# Editing a nanobody against the protease Prp

The nanobody covers a largely helical surface of Prp, a ribosomal processing cysteine protease from Negativicoccus succinicivorans. An alanine and a leucine lie there among charged and polar side chains, bordered by loops and a strand bearing a phenylalanine.

Target sequence: MILVETQVTDGFCTGFSVNGHADYAEHGSDIVCAAVSAVTLTTAGGLKEVAKFRGHYETQSGMLTVQLTDAPDARSQLLIETMLNGLRQIQAQYPERLTIRERRR

Starting nanobody: QVQLVESGGGVVQPGRSLRLSCAASGFTSDDDVMGWYRQAPGKQRELVAYIITSLGTIRYADSVKGRFTISRDNSKNTMYLQMNSLKPEDTAVYYCARVDLSGDELFYWGQGTQVTVSS

Predicted complex (target, then binder):
């Protein structure tokens, strides 16, 4: 089971986490794990390296964490909403393999 | 040349409504994100609402959710912000903005329109 959680503050997404990345490496033939990893890591790279949003970007122990310190911005929201759209398509085909959850503050 | 022009600001009493317009011209991309920002005196500019046309996504700051409605008329290349139940804390200069991933600049801004809510 892969868990994606978005952090929502004041109506806008300020970060997200993905748990289960180490399971991807251990189960290398799992198409769902590979798809989620590609979508979420590409989004983190887009935020950090392309759009240059400041924040905490960490990958360890099968976990990806993104916590933006820059204020919510139409660009960061576009990247994150595009990620969520792709994840929802994966979830629709494999509902027992992927959970998408929102955490509000 | 690329241009964003806001209109519709004014001075109103609390509880009243205003409708802001943002006319865009000179853009060549169809799949842009547009949004409204505001800047109150002494504060930094903050995101109020945005629309992603290609995804059908609309999001609002919690402070305006249920009171403000963003919409877009693609045939007129115009975005709107309907502001109902206005409060004194909504007083700010309102800016429309456009993200253009295909352009030389990532952000384009209008000149701003003043909204003042006071008794």

All structures and effects here are a structural model's predictions, plausible but unverified by experiment. Numbering is sequential along each chain and follows no antibody scheme. Residues belong to the nanobody unless assigned to the target, and each design edits the running best, initially the starting nanobody.

## Leu106→Val

What does a shorter side chain do in CDR3? It is predicted to boost binding. Leu106 rests against target Arg75, whereas valine makes no lasting contact, so the contacts do not explain the gain. This design becomes the running best.

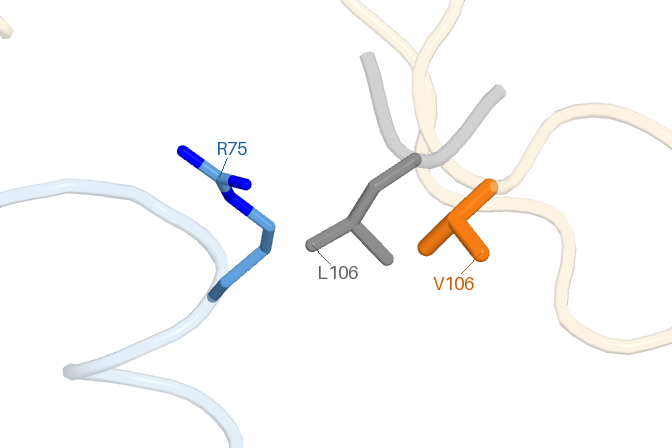
Leu106→Val beside target Arg75, with the old side chain gray, the new orange and the target blue. These views use one predicted model apiece and draw its polar contacts as dashes; some don't hold up in repeat predictions, and the text doesn't count them.

## Tyr50→Trp + Leu55→Ile + Arg59→Phe

How does a more hydrophobic CDR2 fare? Predicted affinity is far lower. Tyr50 and Arg59 both touch target Phe12 and hold target Glu81, through a hydrogen bond and a salt bridge respectively. The edited nanobody cannot be placed reliably, perhaps because that carboxylate loses its partners.

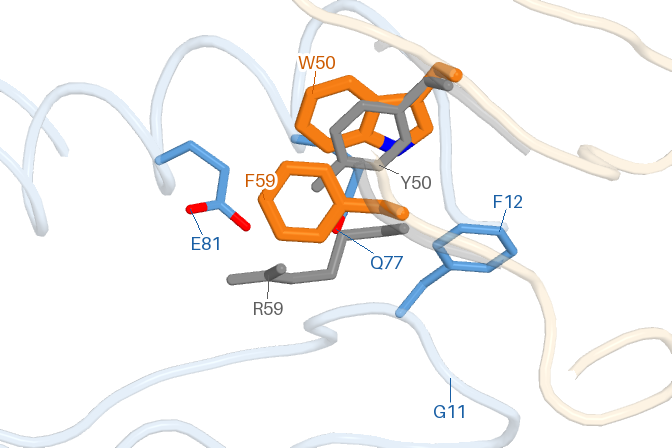
Tyr50→Trp and Arg59→Phe, overlaid on the earlier pose near target Phe12 and Glu81.

## Leu55→Trp

Does a large ring suit this CDR2 position? The edit is expected to reduce affinity. Tryptophan keeps leucine's contacts with target Glu81 and Asn85 and adds target Thr82, but Thr57 loses touch with target Glu81. The added bulk may disturb neighboring packing.

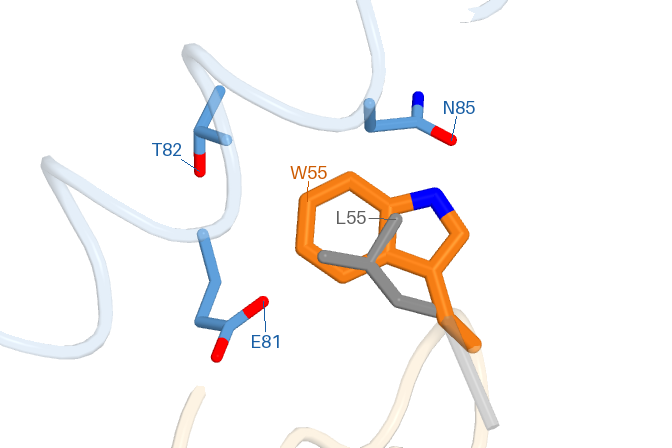
Leu55→Trp with target Glu81, Thr82 and Asn85.

## Val33→Ala + Ser102→Asp + Val106→Leu

What if CDR1 is trimmed while CDR3 gains an acid and regains leucine? Predicted affinity hardly moves, and the running best stands. Position 33 loses target Leu78, Leu106 recovers target Arg75, and position 102 stays unengaged. The effects may be small or may cancel.

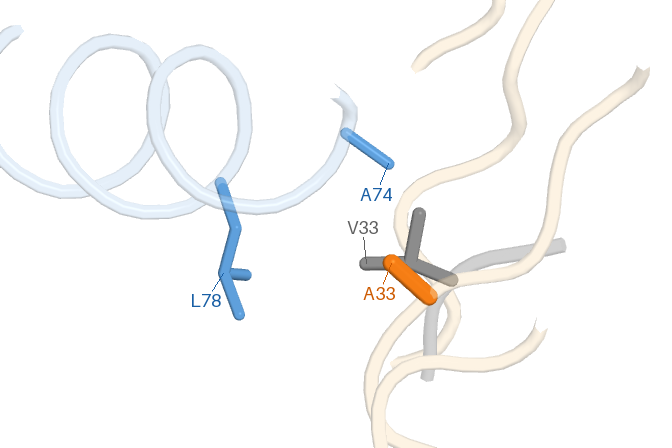
Val33→Ala near target Ala74 and Leu78.

## Tyr50→Thr + Arg59→Gln

Can smaller polar residues serve in CDR2? The result is a large predicted loss, with no dependable pose. Both can form hydrogen bonds, but they probably lack the reach and charge to engage target Phe12 and Glu81 as before.

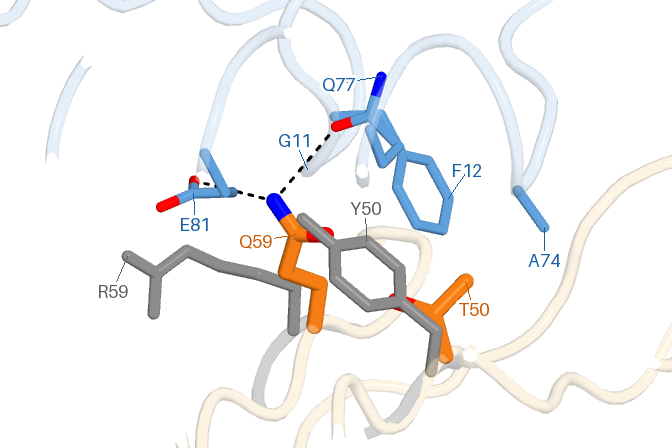
Tyr50→Thr and Arg59→Gln with target Phe12, Gln77 and Glu81.

## Leu55→Arg

What about another positive charge near target Glu81? It is strongly disfavored by the calculation. Leucine lies against target Glu81 and Asn85, but with arginine the pose is uncertain. Extra length, or repulsion from nearby target Arg88, may outweigh any attraction.

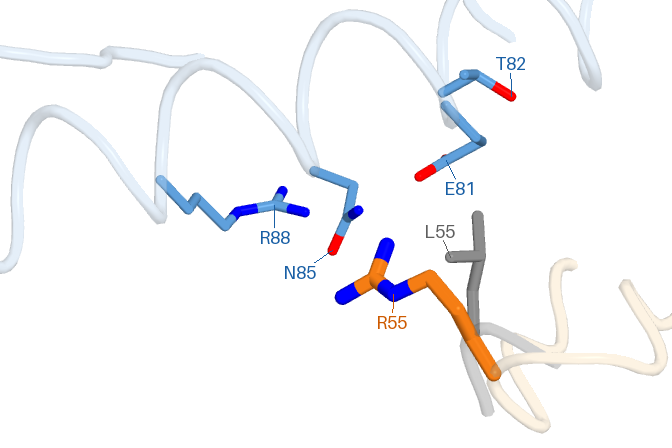
Leu55→Arg with target Glu81, Asn85 and Arg88.

## Asp32→Asn

Does removing a CDR1 charge matter? It is predicted to diminish binding. Acid and amide alike only graze target Leu78, leaving the loss unexplained.

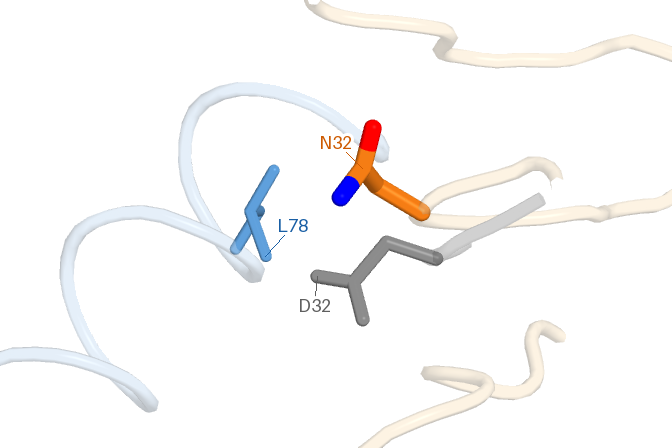
Asp32→Asn beside target Leu78.

## Asp32→Tyr + Thr53→Ser + Phe107→Gln

What happens when all three CDRs change? Predicted affinity is higher, making this the running best. Tyr32 and Ser53 have no stable target contacts. Phe107 leans on target Arg75, while glutamine brushes target Asp73 and Arg75. An amide may suit that charged patch, but no edit can be credited individually.

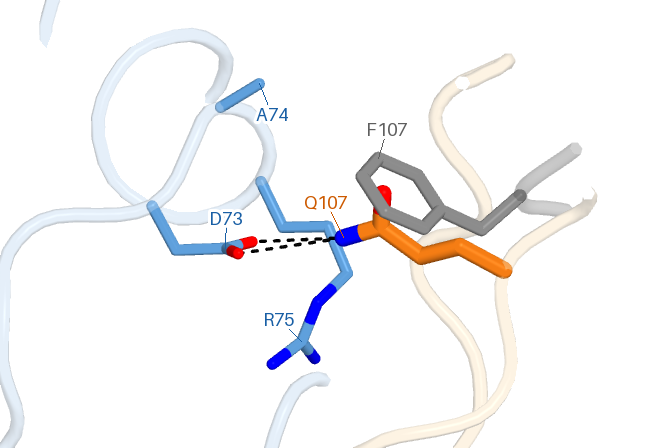
Phe107→Gln with target Asp73, Ala74 and Arg75.

## Val33→Ala

How does this CDR1 trim fare alone? Predicted binding is essentially unchanged, and valine stays. Alanine gives up the contact with target Leu78, which therefore seems to contribute little.

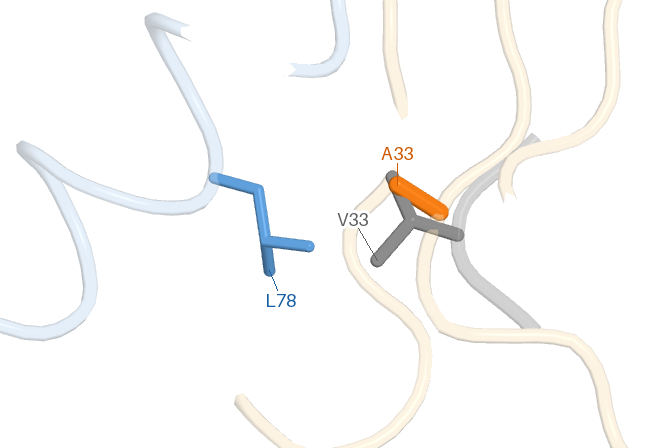
Val33→Ala beside target Leu78.

## Arg59→Tyr + Gly103→Ala

Can CDR2 take a tyrosine while CDR3 gives up a glycine? The pair is expected to reduce affinity sharply, and the pose is unresolved. Gly103 has no regular target partner, so suspicion falls on removing Arg59's salt bridge to target Glu81.

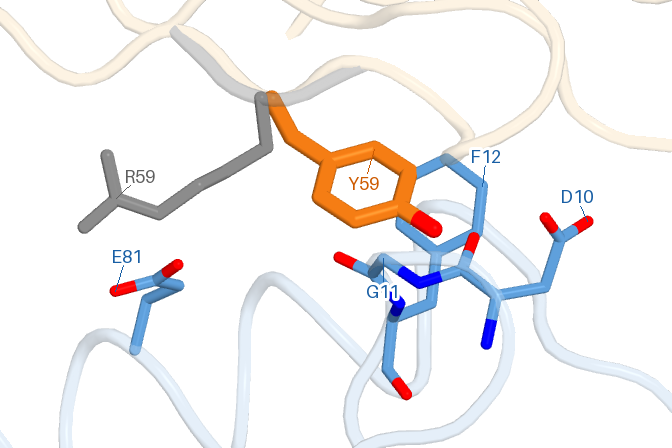
Arg59→Tyr, overlaid on the earlier pose near target Phe12 and Glu81.

## Tyr50→Leu + Leu101→Val

What do smaller aliphatic residues do in CDR2 and CDR3? They bring a large predicted loss and no trustworthy placement. Leu101 makes no sustained contact in the running best, whereas Tyr50 meets target Phe12, Gln77 and Glu81, making its replacement the likelier cause.

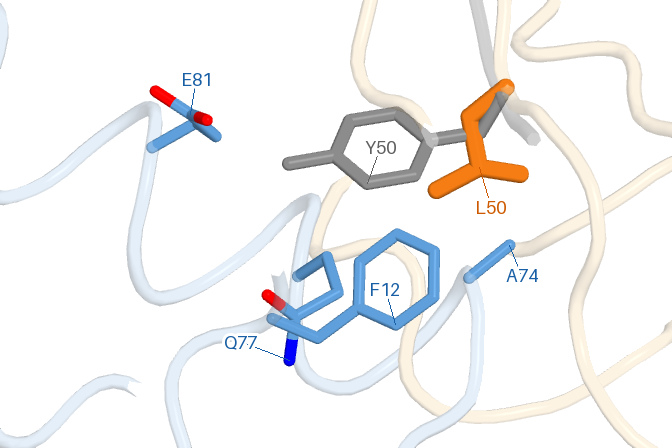
Tyr50→Leu, overlaid on the earlier pose near target Phe12, Gln77 and Glu81.

## Arg59→Leu

Is a hydrocarbon side chain enough at position 59? Predicted affinity is much lower, and no clear pose emerges. Leucine might still cover target Phe12 but cannot pair with target Glu81. This single edit suggests that arginine's charge and reach matter.

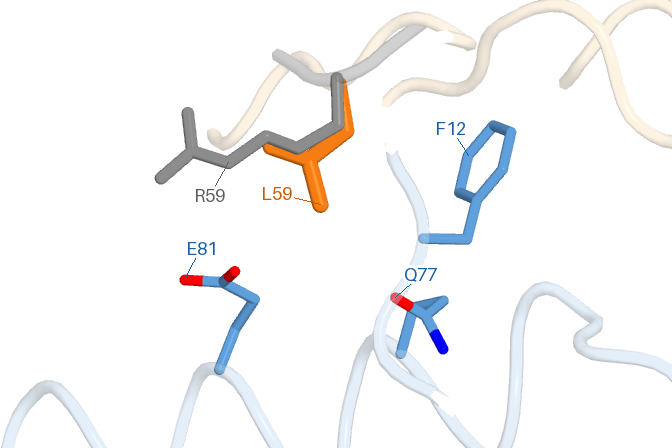
Arg59→Leu with target Phe12, Gln77 and Glu81.

## Tyr50→Leu

And leucine at position 50 alone? It is predicted to diminish binding greatly, leaving the pose uncertain even with Leu101 intact. Leucine has neither a ring to set against target Phe12 nor a hydroxyl for target Glu81, so hydrophobicity alone seems insufficient.

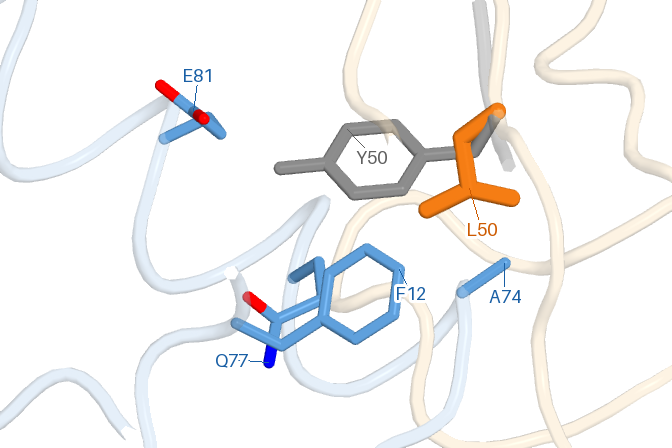
Tyr50→Leu, superimposed on the earlier pose beside target Phe12 and Glu81.

## Val33→Trp + Gln107→Tyr

Do aromatic rings suit CDR1 and CDR3? This design is disfavored by the calculation. Both rings reach target Ala74, and Trp33 retains target Leu78. However, Ile52 loses that leucine and framework Leu47 loses target Pro72, suggesting that the new bulk displaces existing packing.

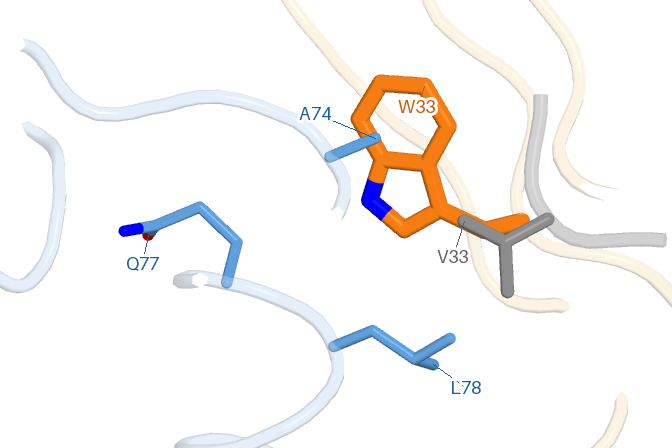
Val33→Trp with target Ala74, Gln77 and Leu78.

## Asp104→Pro + Val106→Leu

What if leucine returns to CDR3 alongside a proline? The pair is expected to enhance affinity and joins the running best. Leu106 now reaches target Val50 and Ala51 as well as target Arg75, while Tyr50 packs less closely against target Glu81 but keeps its hydrogen bond. Position 104 has no persistent contact either way. Proline may stiffen the loop while leucine covers nonpolar surface, though their contributions cannot be separated.

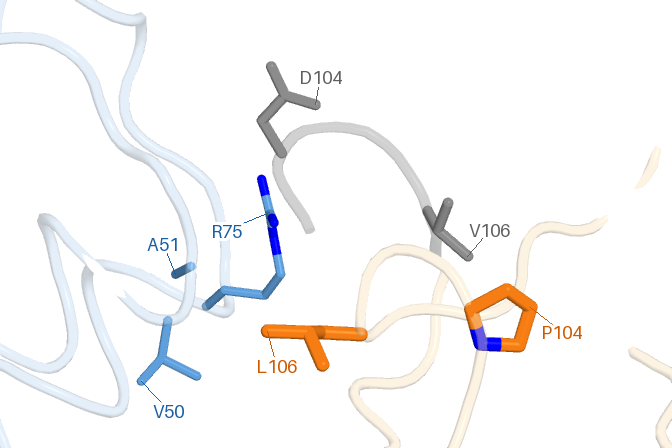
Asp104→Pro and Val106→Leu near target Val50, Ala51 and Arg75, with the old nanobody overlaid on the new pose.

## Pro104→Asp + Gln107→Leu

How does CDR3 respond to a restored acid and another leucine? A large predicted loss follows. Gln107 sits against target Arg75 in the running best, whereas leucine only skims target Asp73, Ala74 and Arg75. Framework Tyr37 loses target Asp73, and Arg59 nears the like-charged target Arg88, although Tyr50 regains packing against target Glu81. Asp104 remains unengaged, so a looser loop, the lost amide or both could be responsible.

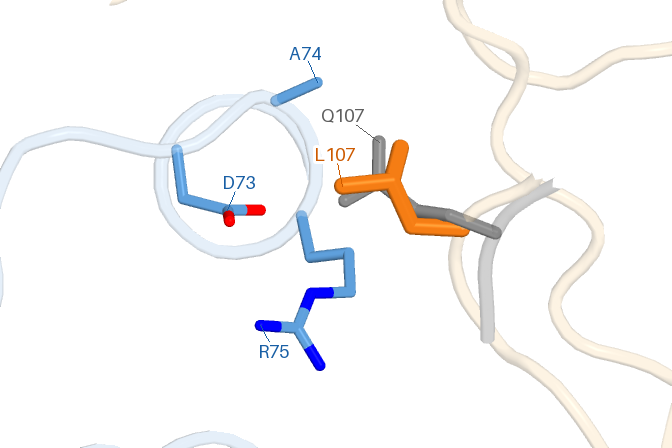
Gln107→Leu with target Asp73, Ala74 and Arg75.

## Val99→Asp

Does an acid in CDR3 complement target Arg75? Predicted affinity is far lower. Valine nestles against target Ala74 and Arg75, but aspartate scarcely meets the arginine. Leu106 also loses target Ala51 and Arg75, and Tyr37 loses target Asp73, though Val33 gains target Ala74. Stripping water from a carboxylate without forming a salt bridge is probably costly.

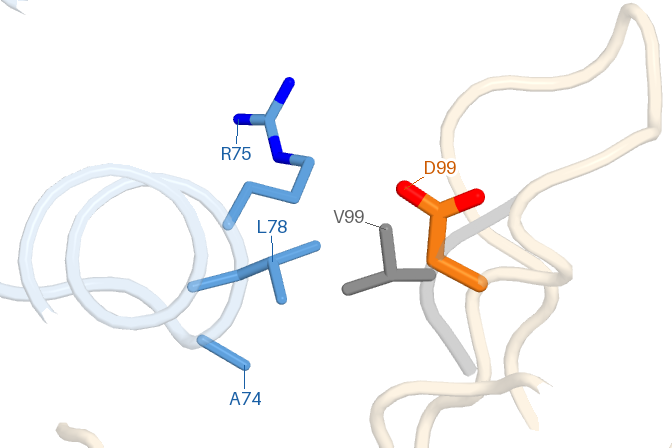
Val99→Asp with target Ala74, Arg75 and Leu78.

## Tyr50→Gln + Gln107→Lys

What of an amide in CDR2 and an amine in CDR3? The calculation strongly disfavors them and finds no convincing pose. Gln50 lacks the ring that meets target Phe12, and Lys107 may repel target Arg75.

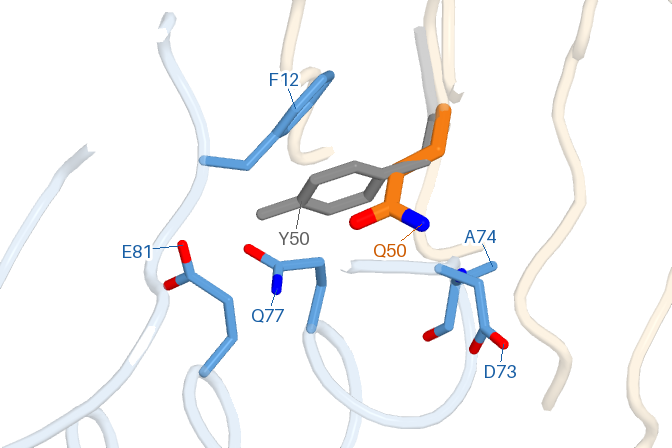
Tyr50→Gln, overlaid on the earlier pose near target Phe12, Gln77 and Glu81.

## Tyr50→Lys + Gln107→Tyr

Could lysine partner target Glu81 while CDR3 gains a ring? This design is expected to reduce affinity greatly, and its placement is unreliable. Charge apparently cannot replace Tyr50's packing and hydrogen bond, although exchanging Gln107 beside target Arg75 may also contribute.

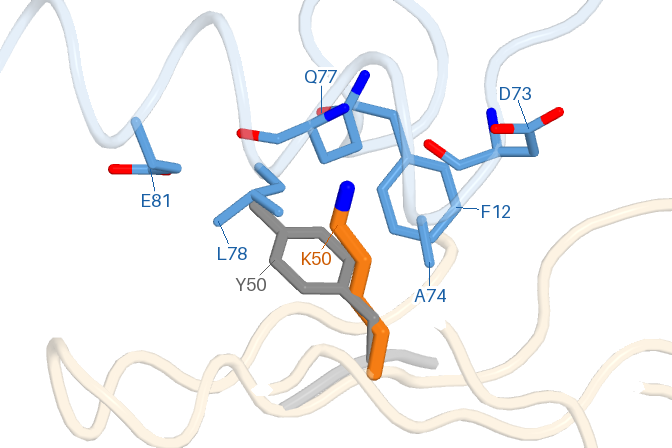
Tyr50→Lys, overlaid on the earlier pose near target Phe12, Gln77 and Glu81.

## What Prp wants from a binder

The best design overall carries Asp32→Tyr + Thr53→Ser + Asp104→Pro + Phe107→Gln, with Leu106 restored. Its predicted affinity is far higher than the starting nanobody's, and its interface is modelled with confidence.

Final nanobody: QVQLVESGGGVVQPGRSLRLSCAASGFTSDDYVMGWYRQAPGKQRELVAYIISSLGTIRYADSVKGRFTISRDNSKNTMYLQMNSLKPEDTAVYYCARVDLSGPELQYWGQGTQVTVSS

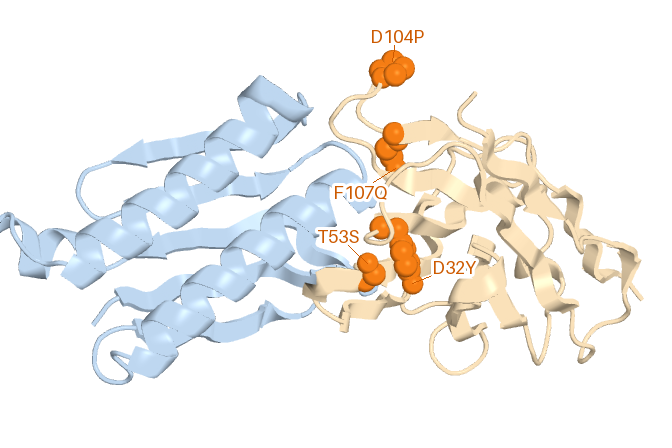
The final complex, with the target pale blue, the nanobody pale orange and side chains that differ from the start as orange spheres.

Above all, the predictions favor tyrosine at 50 and arginine at 59, which combine packing against target Phe12 with polar bonds to target Glu81. Every design replacing either shows a large predicted loss. Framework Tyr37 bonds to the backbone of target Ala74, and Asp62 to target Asp10, Gly11 and Arg104, though no edit tests them.

Around this core, the predictions favor moderately sized nonpolar residues: Leu55 against target Glu81 and Asn85, and Val99 against target Ala74 and Arg75. Leu106, reaching target Val50 and Ala51, is favored together with Pro104, and neutral, polar Gln107 likewise has support only from combined edits. Position 33 accepts valine or alanine.

The predictions argue against arginine at 55, aspartate at 99, and bulky rings that gain contacts at their neighbors' expense.